Shaping a helical minibinder against a Bradyrhizobium mobilization protein

The starting design is a 67-residue minibinder that lays its second and third helices against a largely helical surface of its target, a mobilization protein from Bradyrhizobium. All structures and binding effects described here are computed, not measured, and await experimental confirmation.

Target sequence: MIKSELIRLRADPRQVAAWHRRARKNGMTLSEYIRLAAGAAAADILFGTALKDELLKVRSALNLATHVRTADMKNLRIEDALDIINDLLESM

Starting design: DEIAAIIERVKREAESVRTPDDFVNFLLSVVSEVERRIDDGEDPRDVVVALVVAAVEGRRRLRESSR

Nonpolar binder residues, among them F23, L27, L28, I38 and V48, meet a leucine-rich stretch of the target. Around them, the binder's D21, E35, D39, R45 and R59 form salt bridges with target K74, R59, K52, D44 and E79, respectively. Below, residues belong to the binder unless assigned to the target. Each design is made from the current lead, the best so far, and its swaps are kept only if predicted binding improves.

The first design combines P20L, S32D and V52A. Beforehand, P20 touches target K74, S32 hydrogen-bonds to target R59, and V52 rests on target L89. For these swaps, the model expects binding to rise, and the design becomes the current lead. L20 reaches target A71, K74, N75 and I78, D32 forms a salt bridge with target R59, and A52 retains its predecessor's contact. Wider packing and a new charge pair plausibly outweigh contacts lost at E35 and A55, though no single swap can be credited.

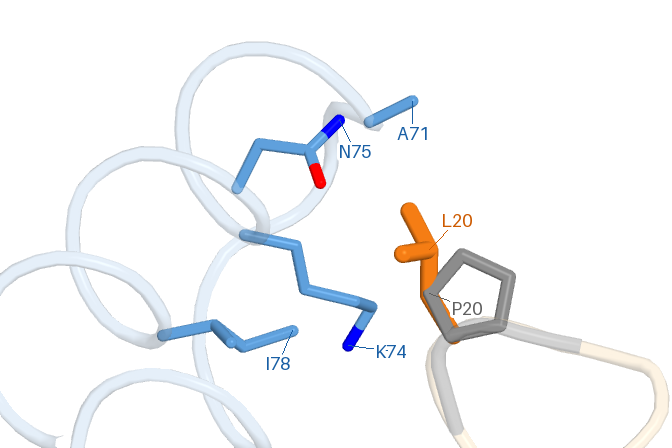
P20L beside target A71, K74, N75 and I78, with the old side chain in gray (overlaid on the new pose), the new one in orange and target residues in blue. Throughout, dashed lines are the polar contacts of just the one model drawn; the text counts only contacts that most of the models share.

V24A shortens a helix 2 side chain lying against target L62, A65 and I78. The predicted consequence for complex formation is a gain, and the swap is carried forward. A24 keeps only target I78, while L28 picks up target N63 and V31 loses target R59. The contacts alone do not explain the gain; perhaps a smaller residue lets the helix settle more comfortably.

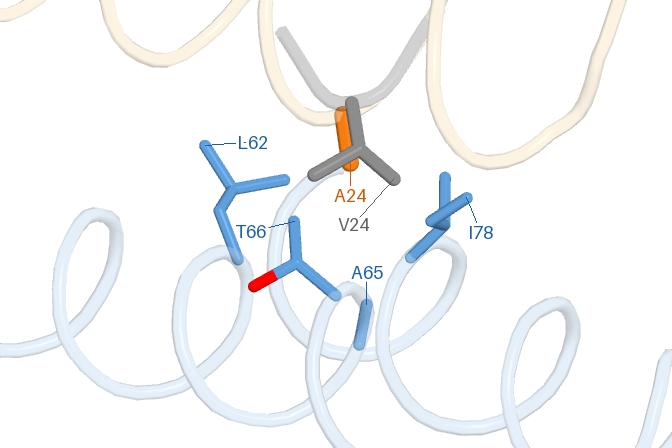
V24A among target L62, A65, T66 and I78.

Next come I38L, at a residue touching target L51 and K52, and V47L, at one with no steady target contact. The result is modelled as a tighter binder than the current lead and replaces it. L38 keeps the same partners and L47 only grazes target L51, but V31, V34 and V48 gain contacts with target R59, L55 and F47, respectively. This suggests a subtle repacking, which either swap could cause.

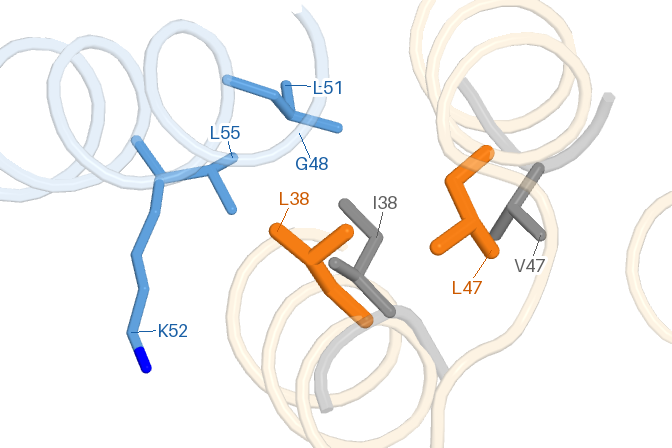
I38L and V47L near target G48, L51, K52 and L55.

F23Y, A55G and R67Q are made together. F23 sits against target I78 and L82, A55 brushes target L82, and the terminal R67 has no steady partner. Predicted binding is preserved, so the current lead stands. Y23 holds target I78 but loses target L82, while the other two positions remain peripheral, which may be why the set is tolerated.

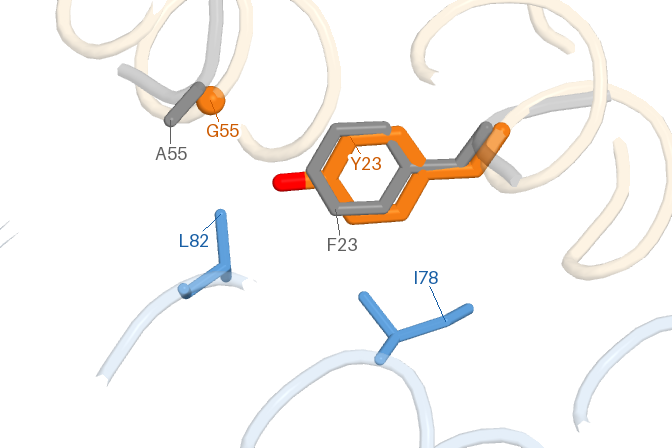
F23Y and A55G beside target I78 and L82.

L28R puts a charge in helix 2 where leucine contacts target R59, L62 and N63. Computed binding holds steady against the current lead. R28 leaves target L62 but stays against target R59 and hydrogen-bonds to target N63, and V31 gains target V58. The new interactions may offset the lost nonpolar contact.

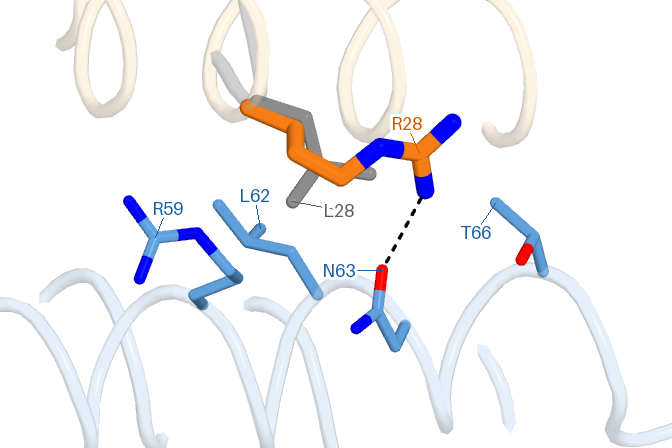
L28R with target R59, L62, N63 and T66.

Another design carries D32G, L38V and R45L. D32 pairs with target R59, L38 touches target L51 and K52, and R45 pairs with target D44 while lying across target F47 and M92. The modelled interaction loses strength. The nonpolar contacts survive, but both salt bridges disappear and D43 sits near the like-charged target D44. Poorer electrostatics is a likely cause, and glycine may also destabilize helix 2.

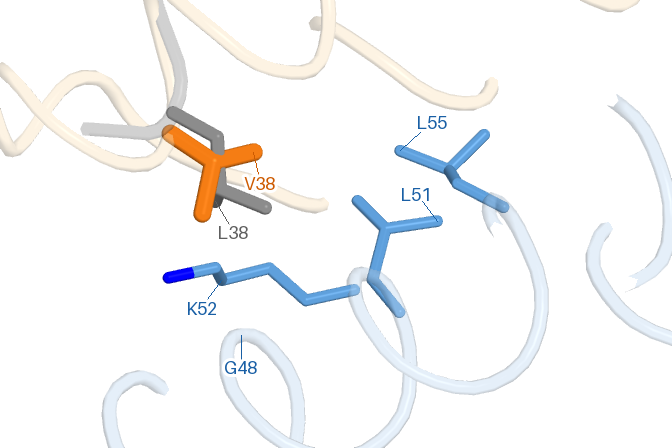
L38V near target G48, L51, K52 and L55.

R45Y alone replaces the helix 3 arginine that meets target D44, F47 and M92. Here the model expects binding to hold. Y45 lies against all three without a salt bridge, suggesting that an aromatic surface can stand in for the charge pair.

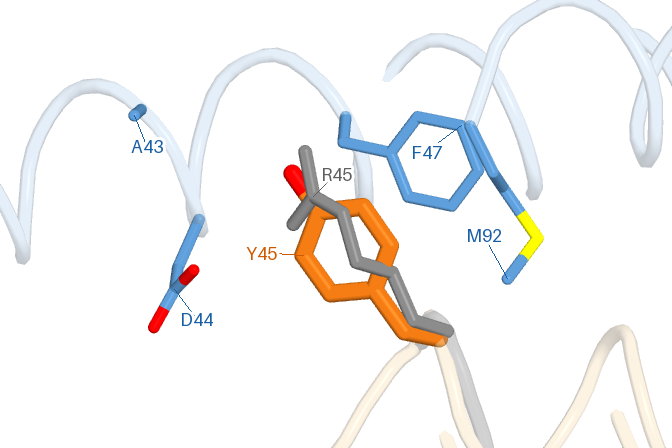
R45Y beside target A43, D44, F47 and M92.

V31Q and D32L alter neighbours in helix 2, where V31 contacts target L55 and R59, and D32 pairs with that same arginine. The computed effect on complex formation is a loss. Q31 hydrogen-bonds to the backbone of target L55 and adds target V58 and L62, but L32 hardly reaches the arginine, and L20 loses target N75 and I78. Placing an amide among nonpolar residues, removing the salt bridge, or both may be responsible.

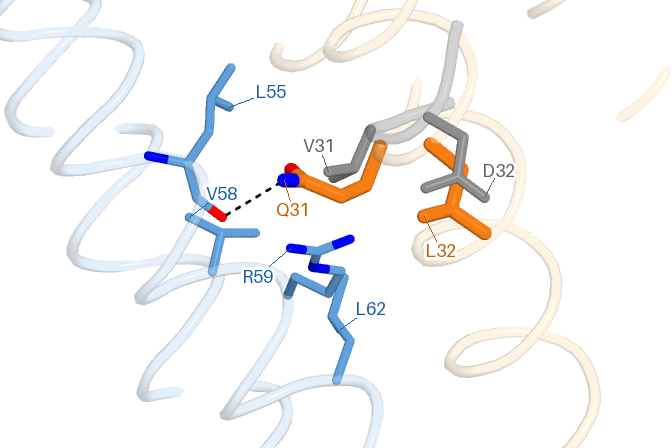
V31Q and D32L with target L55, V58, R59 and L62.

D39H replaces the aspartate paired with target K52. The resulting design is predicted to bind as tightly as the current lead. H39 makes no lasting target contact, so this salt bridge appears to contribute little, as is common for charge pairs exposed to water.

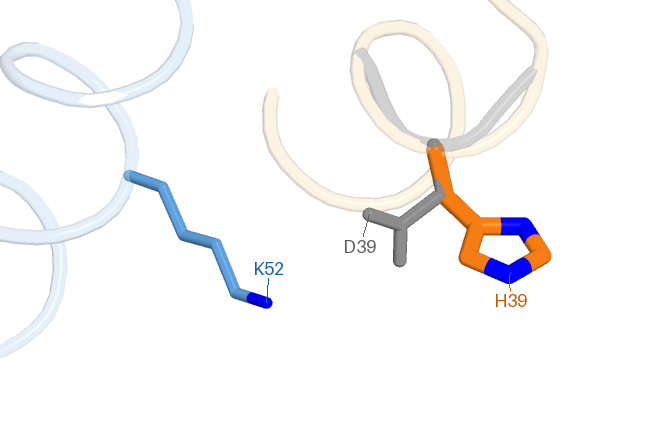
D39H near target K52.

D21P, L28Q and P44K span both contacting helices. D21 pairs with target K74, L28 touches target R59, L62 and N63, and P44 rests on target F47 and G48. Predicted binding is severely impaired. P21 loses the salt bridge, Q28 hydrogen-bonds to target N63 but leaves target R59, and K44 pairs with target D44 as R45 loses both that partner and target F47. A new proline could distort helix 2, and lysine could displace R45, but the contributions cannot be separated.

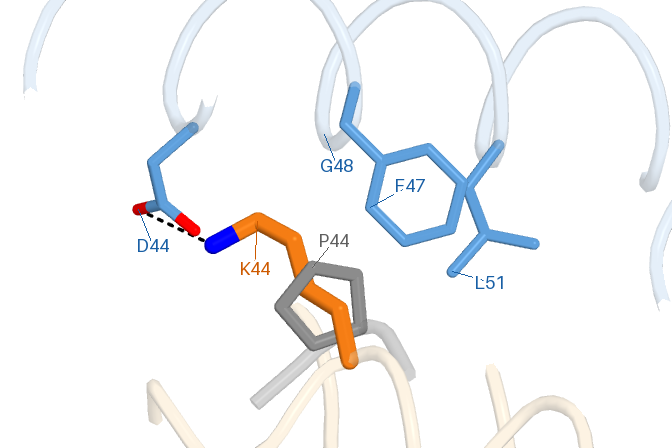
P44K beside target D44, F47, G48 and L51.

D39A and R59K change the binder residues paired with target K52 and E79, respectively. Modelled binding stays level with the current lead. K59 maintains its salt bridge while A39 loses contact, again suggesting that the pairing with target K52 is dispensable.

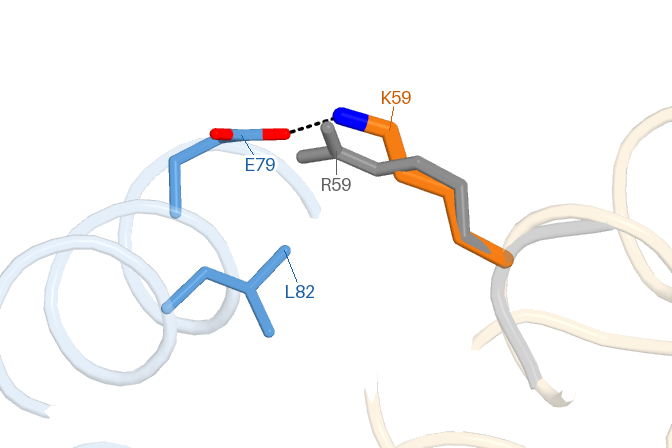
Binder R59K near target E79 and L82.

V48K introduces lysine in helix 3 where valine is surrounded by target F47, L51, L88, L89 and M92. The interaction is predicted to weaken. K48 hydrogen-bonds to the backbone of target L88, but of the nonpolar contacts it keeps only target M92. That bond probably cannot repay the lost packing and the cost of bringing a charge into a hydrophobic pocket.

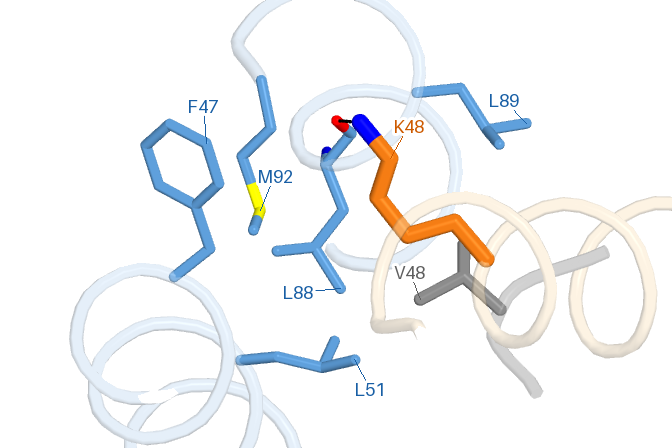
V48K among target F47, L51, L88, L89 and M92.

R45K, L51M and R59Q all lie in the binder's third helix. R45 meets target D44, F47 and M92, L51 touches target I85, and R59 pairs with target E79. The model expects no real change in binding. Both salt bridges go, and F23 loses target L82, but K45 stays on target F47 and M92, and M51 adds target L55. The nonpolar contacts seem sufficient to compensate.

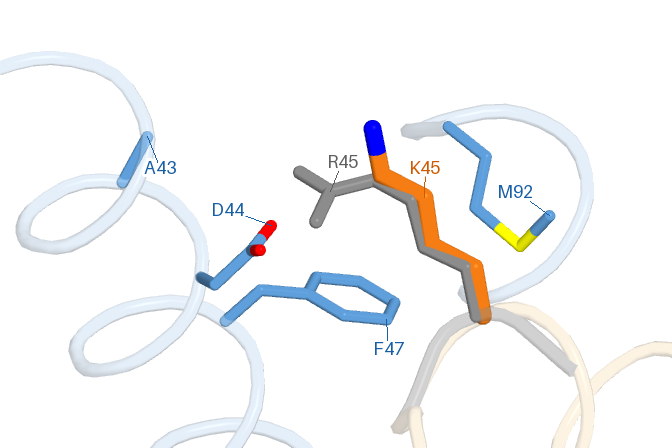
R45K beside target A43, D44, F47 and M92.

R45E and R59H replace the arginines paired with target D44 and E79. The swaps make no appreciable difference to predicted complex formation. H59 has no steady partner and D43 nears the like-charged target D44, yet E45 still lies on target F47 and M92. Tolerance of a reversed charge suggests that position 45 serves mainly through the hydrocarbon part of its side chain.

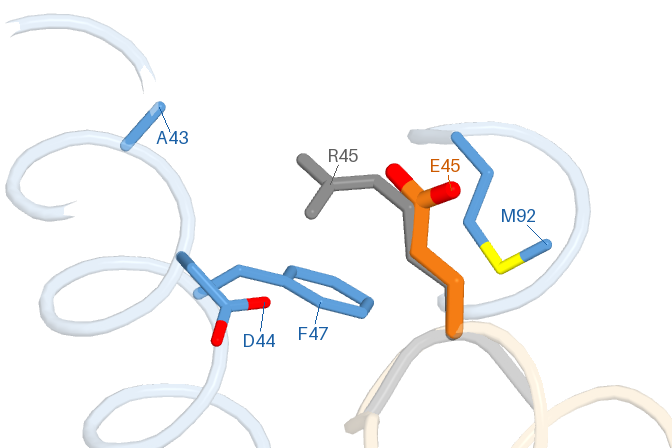
R45E beside target A43, D44, F47 and M92.

A24V restores valine where alanine touches target I78, and P44Q replaces the proline on target F47 and G48. This design is computed to be a looser binder than the current lead. V24 regains target L62 and A65, and Q44 hydrogen-bonds to the backbone of target D44 and G48, but L20, D21 and L28 all lose some packing. This fits the earlier preference for alanine at 24, although P44Q may contribute.

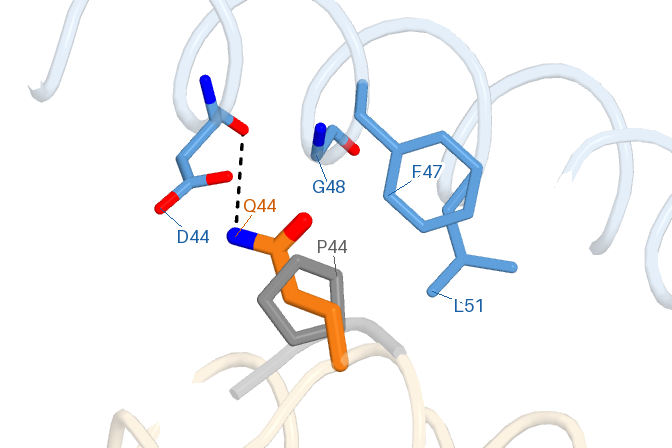
P44Q with target D44, F47, G48 and L51.

E13D changes a helix 1 residue with no steady target contact, and V31T changes one touching target L55 and R59. Binding is preserved in the prediction. D13 remains uninvolved, and T31 keeps only target L55. Threonine's close resemblance to valine in shape may make its hydroxyl acceptable.

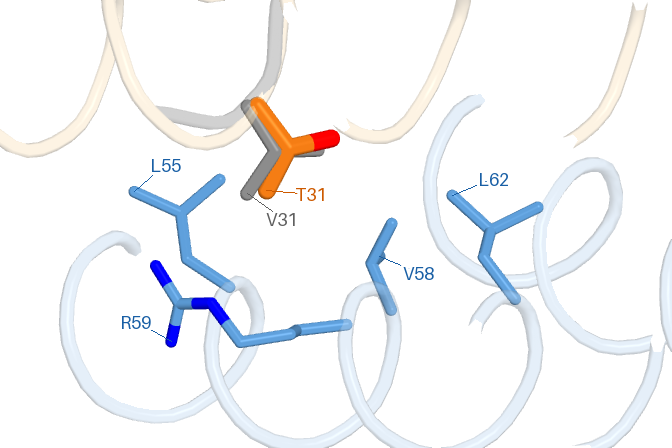
V31T near target L55, V58, R59 and L62.

E35Q and R45K alter the partners of target R59 and D44, respectively. Expected binding holds steady. Both salt bridges are lost, while Q35 leans on target L55 and K45 on target F47 and M92. D32 still pairs with target R59, which may make a second acid unnecessary.

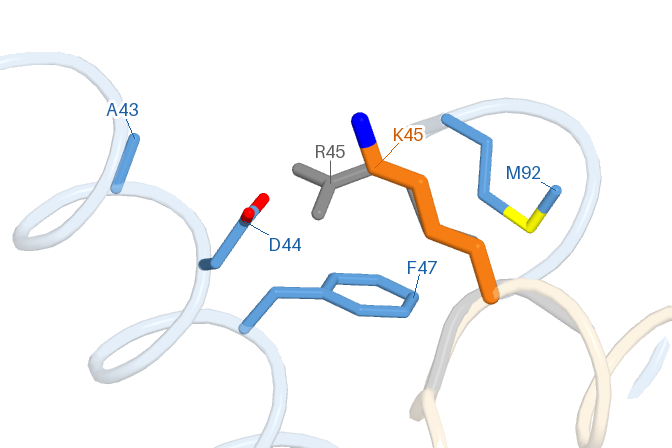
R45K with target A43, D44, F47 and M92.

N25R and A52D add charges where asparagine skims target T66 and alanine touches target L89. The modelled interaction keeps the strength of the current lead. Both contacts are unchanged, and they do not explain why an aspartate is tolerated beside a leucine.

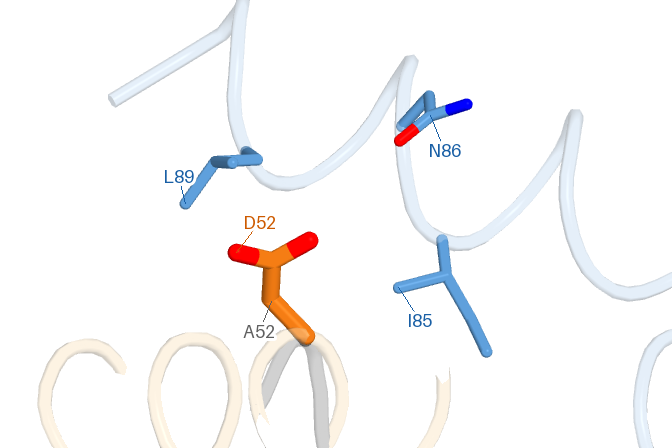
A52D near target I85, N86 and L89.

R59K, on its own, exchanges the binder arginine paired with target E79. For this swap, the model expects binding to hold. Lysine forms the same salt bridge, as befits a conservative change.

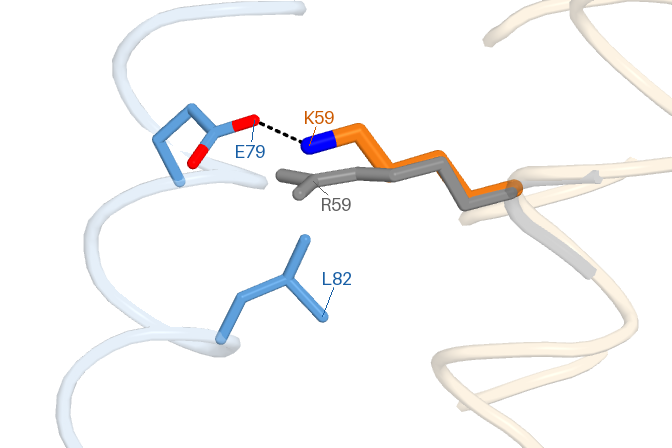
Binder R59K beside target E79 and L82.

The best design overall is the third, which carries P20L, V24A, S32D, I38L, V47L and V52A. It is predicted to bind far better than the starting design, and its interface is modelled with confidence.

Final design: DEIAAIIERVKREAESVRTLDDFANFLLSVVDEVERRLDDGEDPRDLVVALAVAAVEGRRRLRESSR

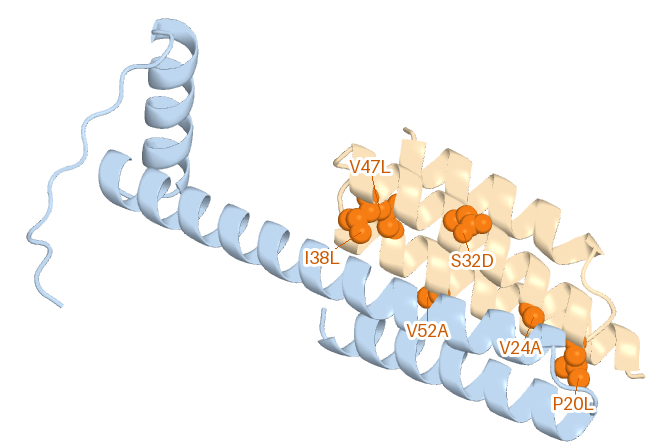
The final complex, with the target in pale blue, the binder in pale orange and side chains that differ from the start as orange spheres.

Against this target, the predictions favor a well-fitted nonpolar face across two helices. The clearest preferences, each shown by a single swap, are for valine over lysine at 48, in the pocket of target F47, L51, L88, L89 and M92, and for alanine over valine at 24, beside target I78. L20, F23, L27, L28, V31, V34, L38, P44 and L51 supply most of the remaining packing, although the leucines at 20 and 38 are supported only as parts of combined changes.

Among the charges, an aspartate at 32 facing target R59 looks most worth keeping: it arrives with a predicted gain and is missing from two designs predicted to be weaker, always alongside other swaps. The salt bridges from 35, 39, 45 and 59 appear replaceable, and position 45 accepts varied side chains long enough to cover target F47 and M92. The predictions argue against burying a charge at 48 and, less certainly, against replacing P44, placing glutamine at 31, or combining proline at 21 with glutamine at 28. Added hydrogen bonds do not reliably make up for disturbing the nonpolar fit.